Researcher: The binder covers a helical surface and an adjoining loop on a phage head protein from an unclassified Pseudomonas.

Target: MQSPPCRRWLASHDPFWPRIDLTTLRHALDLCPSVSDVRLELATRVAVDHVAQDLAHWRKVLREQGYRYLEDLPVATDKQPGLACTYLRAVQVQTRQLLQRGFDSAAEVSHE

Starting nanobody: EVQLVESGGGLVQAGGSLRLSCVASGITSIIGAAAWYRQPPGNERDWVATIFPKYLDYADSVKGRFTVSRDNAKNTLYLQMNSLEPEDTATYYCWDYVRKIWGQGTLVTVSS

The predicted pose of the binder on its target:
């Protein structure tokens, strides 16, 4: 038996945000097999936290209007992506950027 | 009684540029999450781009040519369209996800 499966789902601190499917994310990012599941999870967690913090005020406003989850916002037509899709792509873009900077980035741990 | 009003459409030659505006009127509120759609003559409305406070998502057909931006002080959403092609000919609409409303549309015609 190979090692136990990596975490498939990564949740934001606030349940308003949809969970990230790390398996789907790996495929969407077209990652080299050398990028470990641990490295992917860590980069994704940083991305999720950053996006959620950037949008915290907006989330608060929507929650006050009665929206508990991002998926509760309606779509205009069946053919359009919902806002959950836009959130997931934002996380995807930031995760890619973090992985491209990897452990080479002094900015992640920089005191500068 | 919030209304969305698009403007800035017109006739432009292929390769040209246009900037569309979508103004929220009727109350002093900020467009929070919005999208641009377009309806080519004789066709259904197609998704073009979404703005999700700070985060952007684009249809593949417009990536790199179109840019969405926002001016919160003016309650205005913009669509900058560069390198226009005849296939971009359509009536362009804005959509507000929270208020579930469409604008009236502004016609863009791209001649070859």
């Amino acid at each position: 038996m190979q090692s136990p499966p990596c975490r498939r789902w990564l949740a934001s601190h606030d349940p308003f945000w949809p969970r990230i499917d790390l398996t789907t994310l790996r495929h969407a990012l077209d990652l080299c097999p050398s990028v470990s599941d641990v490295r992917l999870e860590l980069a994704t967690r940083v991305a999720v936290d950053h996006v959620a913090q950037d949008l915290a005020h907006w989330r608060k406003v929507l929650r006050e209007q009665g929206y508990r989850y991002l998926e509760d916002l309606p779509v205009a037509t069946d053919k359009q992506p919902g806002l959950a899709c836009t959130y997931l792509r934002a996380v995807q873009v930031q995760t890619r950027q973090l992985l491209q900077r990897g452990f080479d980035s002094a900015a992640e741990v920089s005191h500068e | 009684e919030v209304q969305l009003v698009e403007s800035g459409g017109g006739l432009v030659q292929a390769g040209g540029s246009l900037r569309l505006s979508c103004v929220a009127s009727g109350i002093t509120s900020i467009i929070g999450a919005a999208a641009w759609y377009r309806q080519p003559p004789g066709n259904e409305r197609d998704w073009v781009a979404t703005i999700f406070p700070k985060y952007l998502d684009y249809a593949d057909s417009v990536k790199g040519r179109f840019t969405v931006s926002r001016d919160n002080a003016k309650n205005t959403l913009y669509l900058q369209m560069n390198s226009l092609e005849p296939e971009d000919t359509a009536t362009y609409y804005c959509w507000d996800y929270v208020r579930k409303i469409w604008g009236q549309g502004t016609l863009v015609t791209v001649s070859s």

Numbering is sequential along each chain. What is the evidence?

Modeller: All structures and binding effects are computed, with no experimental measurements. Each round edits the parent, the best design so far.

Researcher: What about I to L at position 31 in CDR1 and F to L at 52 in CDR2?

Modeller: The pair is predicted to be helpful and becomes the parent. Position 31 makes no steady contact either way. F52 touches a broad, mostly hydrophobic target patch, while L52 keeps only L55, W58 and T86. The smaller side chain may fit more easily, but neither edit is tested alone.

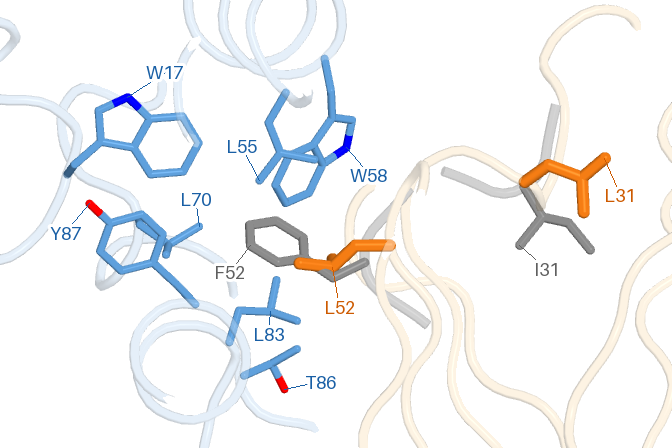
F to L at 52 and I to L at 31 with target L55, W58 and T86, old side chains in gray, new in orange and target residues in blue. Dashes in these pictures mark polar contacts in a single prediction; the description keeps to bonds found in a majority of the models.

Researcher: And G to H at 32 in CDR1, with W to Y at 95 and Y to S at 97 in CDR3?

Modeller: The predicted effect is strongly negative. H32 gains packing on target W58 and Y95 still meets A76, but S97 nearly loses L83, and binder D57 drops its hydrogen bond to target T86. Uncovering that leucine may contribute.

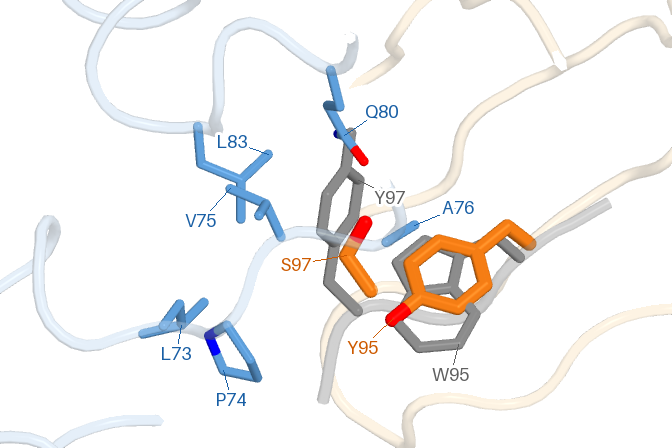
W to Y at 95 and Y to S at 97, with target A76 and L83.

Researcher: V to D at 98, in CDR3?

Modeller: It is predicted to be harmless, and the parent stays. Aspartate keeps the contact with target L62 and hydrogen bonds to W58, perhaps just offsetting the cost of shielding a charge from water.

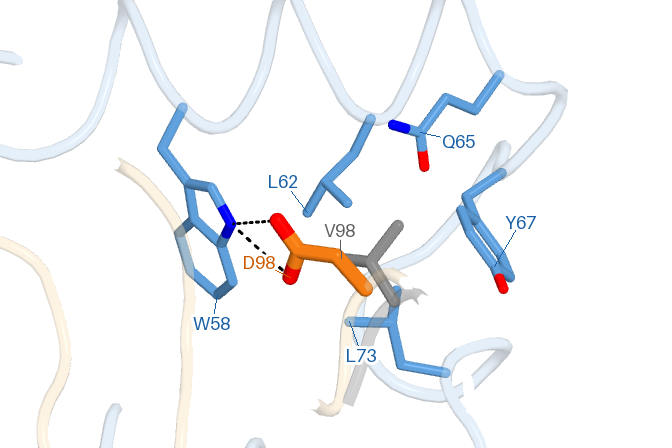
V to D at 98, with target W58 and L62.

Researcher: Within CDR2, L to E at 52, Y to H at 55 and D to T at 57?

Modeller: This is expected to be a much weaker binder, with no reliable placement on the target. In the parent, L52 lies on hydrophobic residues, Y55 hydrogen bonds to target D54, and D57 forms a salt bridge with target R89. Glutamate seems ill suited to that greasy patch, though all three edits are suspects.

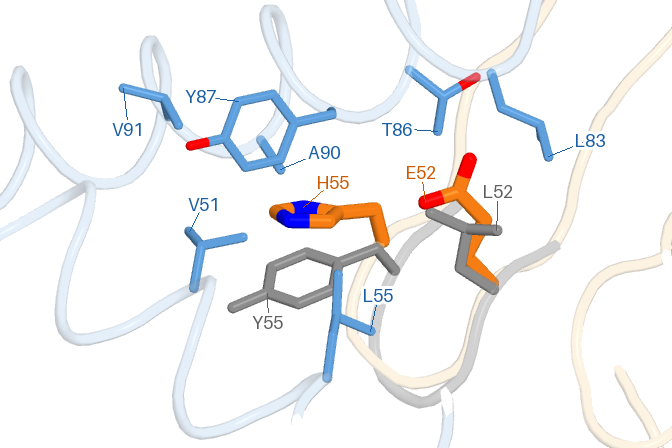
Y to H at 55 and L to E at 52, overlaid on the parent's pose, with target V51, L55 and A90.

Researcher: Also in CDR2, T to V at 50, Y to K at 55 and D to K at 57?

Modeller: These are predicted to be very harmful, leaving the pose uncertain. The ring that covers target V51, L55 and A90 is gone, and K57 would plausibly repel target R89.

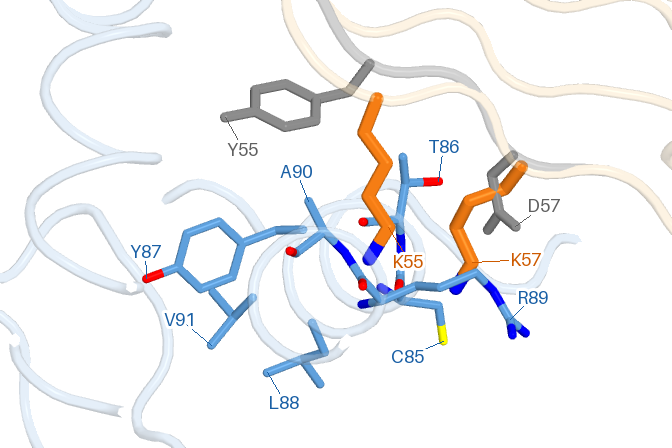
Y to K at 55 and D to K at 57, overlaid on the parent's pose, with target R89 and A90.

Researcher: What if it is T to Y at 50, Y to V at 55 and D to R at 57?

Modeller: The predicted effect is again strongly negative, without a dependable pose. Valine cannot make tyrosine's hydrogen bond, and arginine would bring like charge toward target R89.

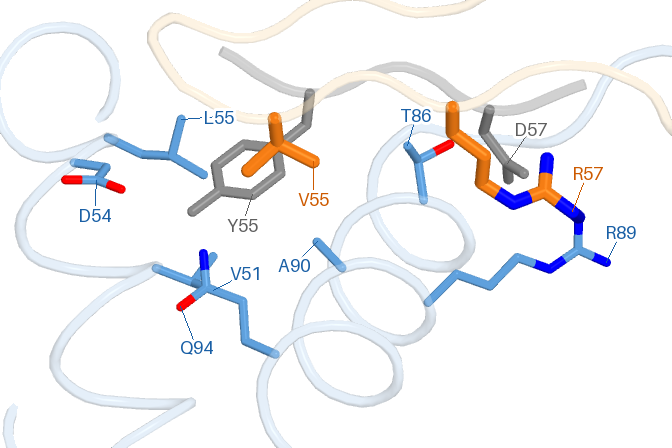
Y to V at 55 and D to R at 57, with target D54 and R89.

Researcher: T to F at 50, K to S at 54 in CDR2, and Y to S at 97?

Modeller: A much weaker binder is expected, and no clear pose emerges. The serines give up a salt bridge to target D54 and a ring against L83, while phenylalanine may crowd the spot where T50 grazes the target.

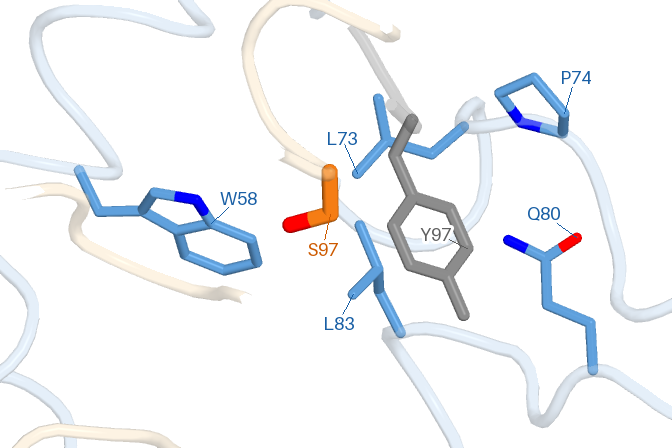
Y to S at 97, with target P74 and L83.

Researcher: L to G at 52 alone?

Modeller: That is predicted to be very harmful, with no trustworthy pose. Glycine leaves nothing to rest on target L55, W58 and T86, and may loosen the loop. This suggests L52 is an anchor.

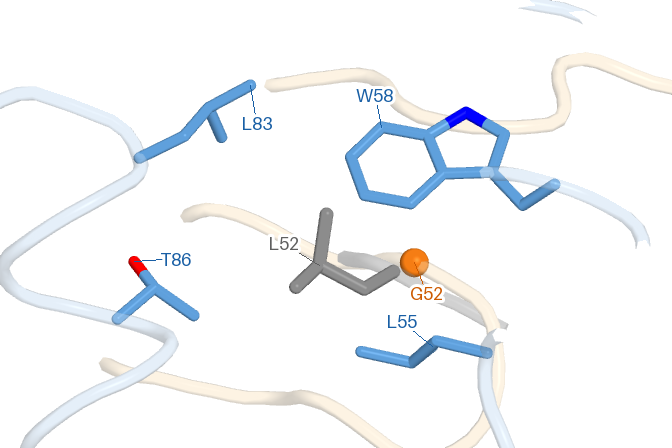
L to G at 52, overlaid on the parent's pose, with target L55, W58 and T86.

Researcher: Y to F at 97 with V to D at 98?

Modeller: The predicted effect is neutral, so neither is kept. F97 still lies against target L83, suggesting the hydroxyl is dispensable. D98 again bonds to target W58, but leaves L62.

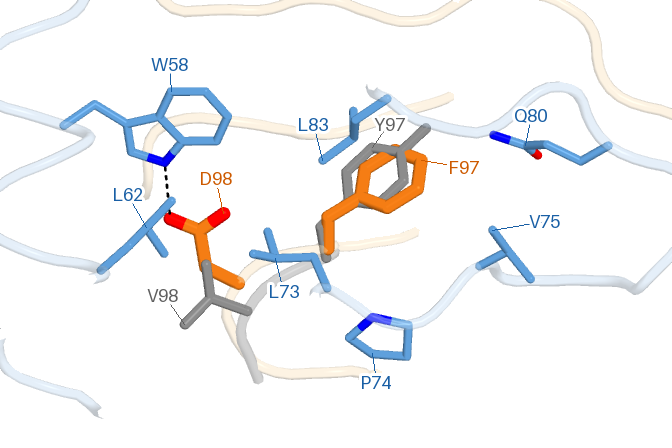
V to D at 98 and Y to F at 97, with target W58, L62 and L83.

Researcher: A to T at 33 in CDR1, with P to S at 53 and K to R at 54 in CDR2?

Modeller: The set is predicted to be harmful. T33 adds a hydrogen bond to target W58 and contact with L83, and R54 keeps the salt bridge. However, S53 largely loses proline's packing on target L55 and W58, which may outweigh the gains.

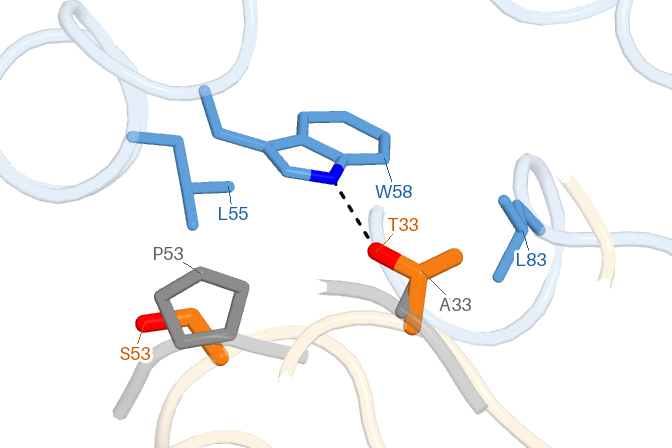
A to T at 33 and P to S at 53, with target L55, W58 and L83.

Researcher: T to I at 50?

Modeller: The predicted effect is negative. Isoleucine presses more closely on target T86, but binder D57 loses its hydrogen bond to that residue. Nonpolar bulk may suit this spot poorly.

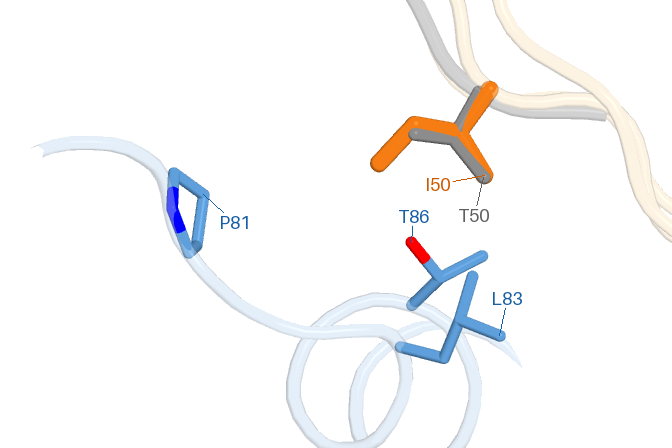
T to I at 50, with target L83 and T86.

Researcher: G to S at 32, L to F at 52, and K to Y at 100 in CDR3?

Modeller: This is expected to be a far weaker binder, and its placement is unresolved. The edits replace L52 and the lysine resting on target P74. Since the starting design accommodates F52, the contacts offer no clear explanation.

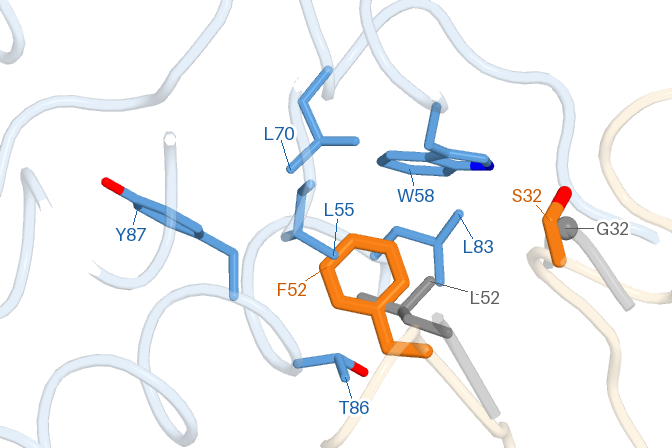
L to F at 52 and G to S at 32, with target L55 and W58.

Researcher: K to M at 54 and Y to M at 97?

Modeller: They are predicted to be harmful. The methionines still touch target D54 and L83, but the salt bridge disappears and binder L52 slips off target L55. Either loss could matter.

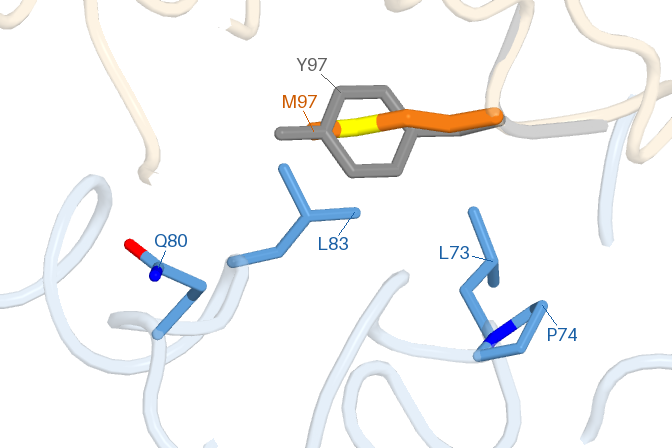
Y to M at 97, with target P74 and L83.

Researcher: G to Q at 32, P to Y at 53 and Y to I at 97?

Modeller: The predicted effect is positive, and all three enter the parent. Q32 settles on target W58, Y53 covers target D54 and L55, and I97 holds L83, which binder L52 now reaches too. The combined packing may outweigh the lost hydrogen bond from binder D57 to target T86.

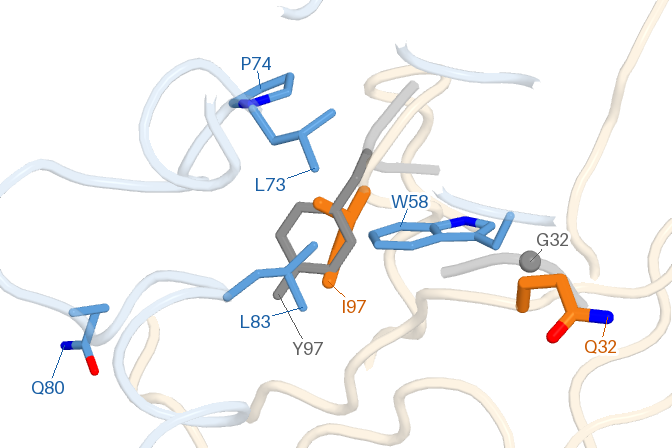
Y to I at 97 and G to Q at 32, with target W58 and L83.

Researcher: Q to D at 32 and Y to M at 53?

Modeller: These are predicted to be harmless, but are not kept. D32 still meets target W58, and M53 lies on target L55 and W58. Both positions seem to accept different chemistries when packing persists.

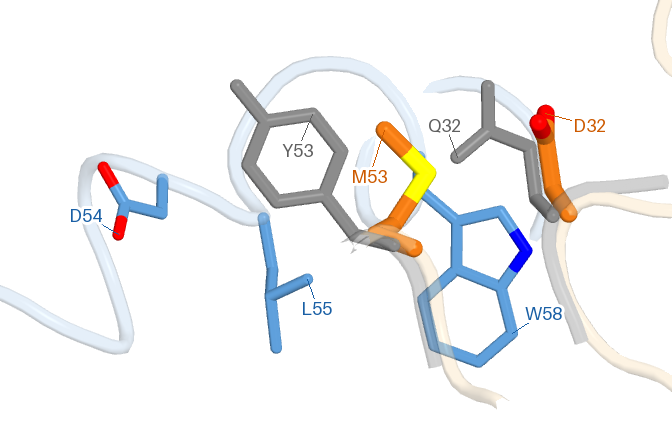
Y to M at 53 and Q to D at 32, with target D54, L55 and W58.

Researcher: A to W at 33, Y to W at 55 and K to D at 100?

Modeller: A weaker binder is expected. W33 reaches widely across the target's hydrophobic patch, but binder L52 loses target L55, W58 and L83, as though crowded out. W55 keeps the hydrogen bond to target D54, while D100 only grazes P74.

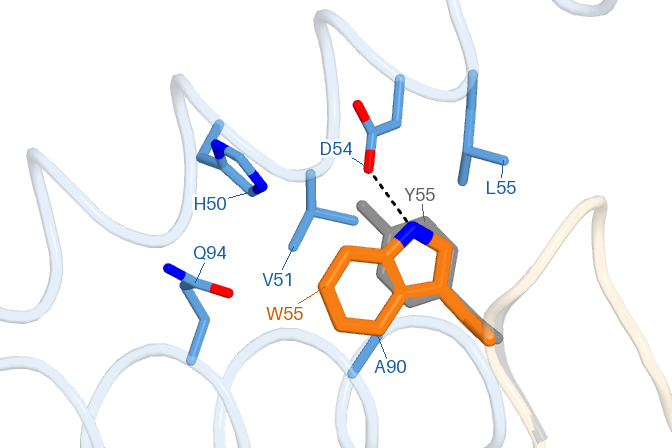
Y to W at 55, with target H50, V51 and D54.

Researcher: D to L at 57?

Modeller: This edit is predicted to be helpful and joins the parent. Leucine keeps aspartate's contacts with target T86 and R89 and adds P81 and C85, while binder Y55 gains a hydrogen bond to target Q94. Despite the arginine, this site appears to reward nonpolar packing.

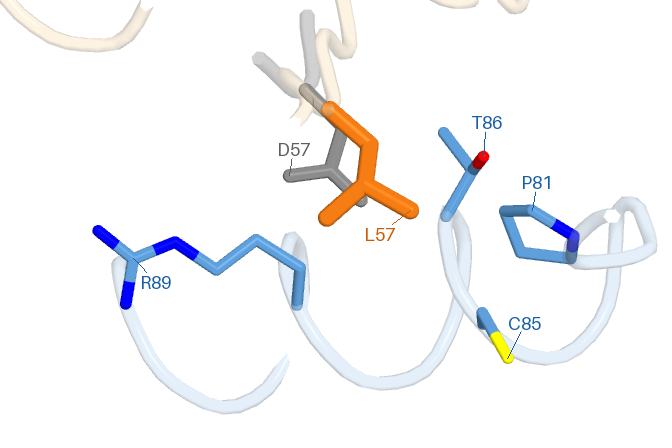
D to L at 57, with target P81, C85, T86 and R89.

Researcher: T to N at 50?

Modeller: The predicted effect is neutral, so T50 stays. Asparagine hydrogen bonds to target Q80, T86 and the P81 backbone, but binder framework residue W47 loses its backbone bond to Q80. The new bonds may merely replace that one and bonds to water.

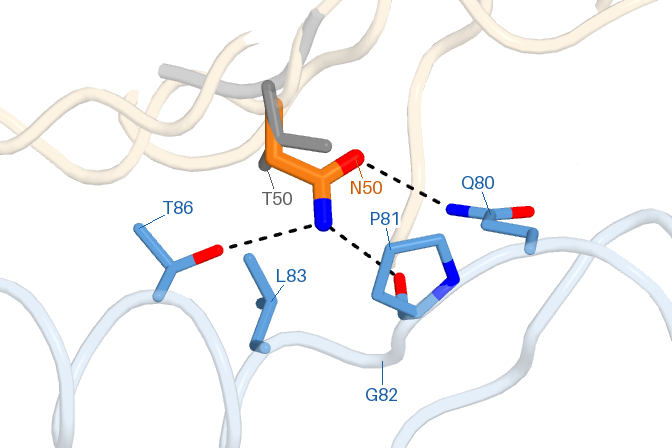
T to N at 50, with target Q80, P81 and T86.

Researcher: L to A at 52?

Modeller: It is predicted to be very harmful. Alanine still touches target W58 and L83 but no longer reaches L55, and binder A33 and Y53 lose contacts too. As with glycine, the residue seems too small for the space.

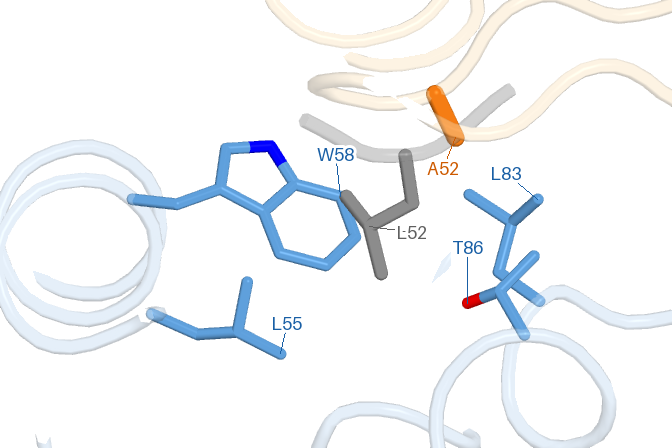
L to A at 52, with target L55, W58 and L83.

Researcher: Which design is best overall?

Modeller: The one carrying L31, Q32, L52, Y53, L57 and I97. It is expected to be a much stronger binder than the start, and its interface is modelled with confidence.

Final sequence: EVQLVESGGGLVQAGGSLRLSCVASGITSILQAAAWYRQPPGNERDWVATILYKYLLYADSVKGRFTVSRDNAKNTLYLQMNSLEPEDTATYYCWDIVRKIWGQGTLVTVSS

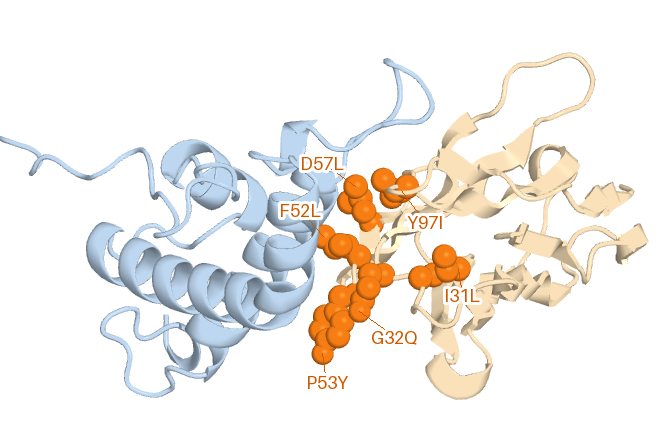
The final complex, target in pale blue and binder in pale orange, with side chains changed from the start as orange spheres.

Researcher: What does this target want from a binder?

Modeller: The predictions favor a medium-sized hydrophobic side chain at 52, against target L55, W58 and L83, and leucine at 57, along P81, C85, T86 and R89. Less certainly, because these edits come in groups, they favor an aromatic hydrogen-bond donor at 55 and a positive charge at 54, both facing target D54, with packing from 32 and 53 and a hydrophobic residue at 97 against L83. Position 50 does best small and polar, while 98 tolerates aspartate.

The predictions argue against shrinking 52 or putting nonpolar bulk at 50, and more tentatively against tryptophan at 33, positive charge at 57 and serine at 97. Extra contacts alone do not ensure a predicted gain.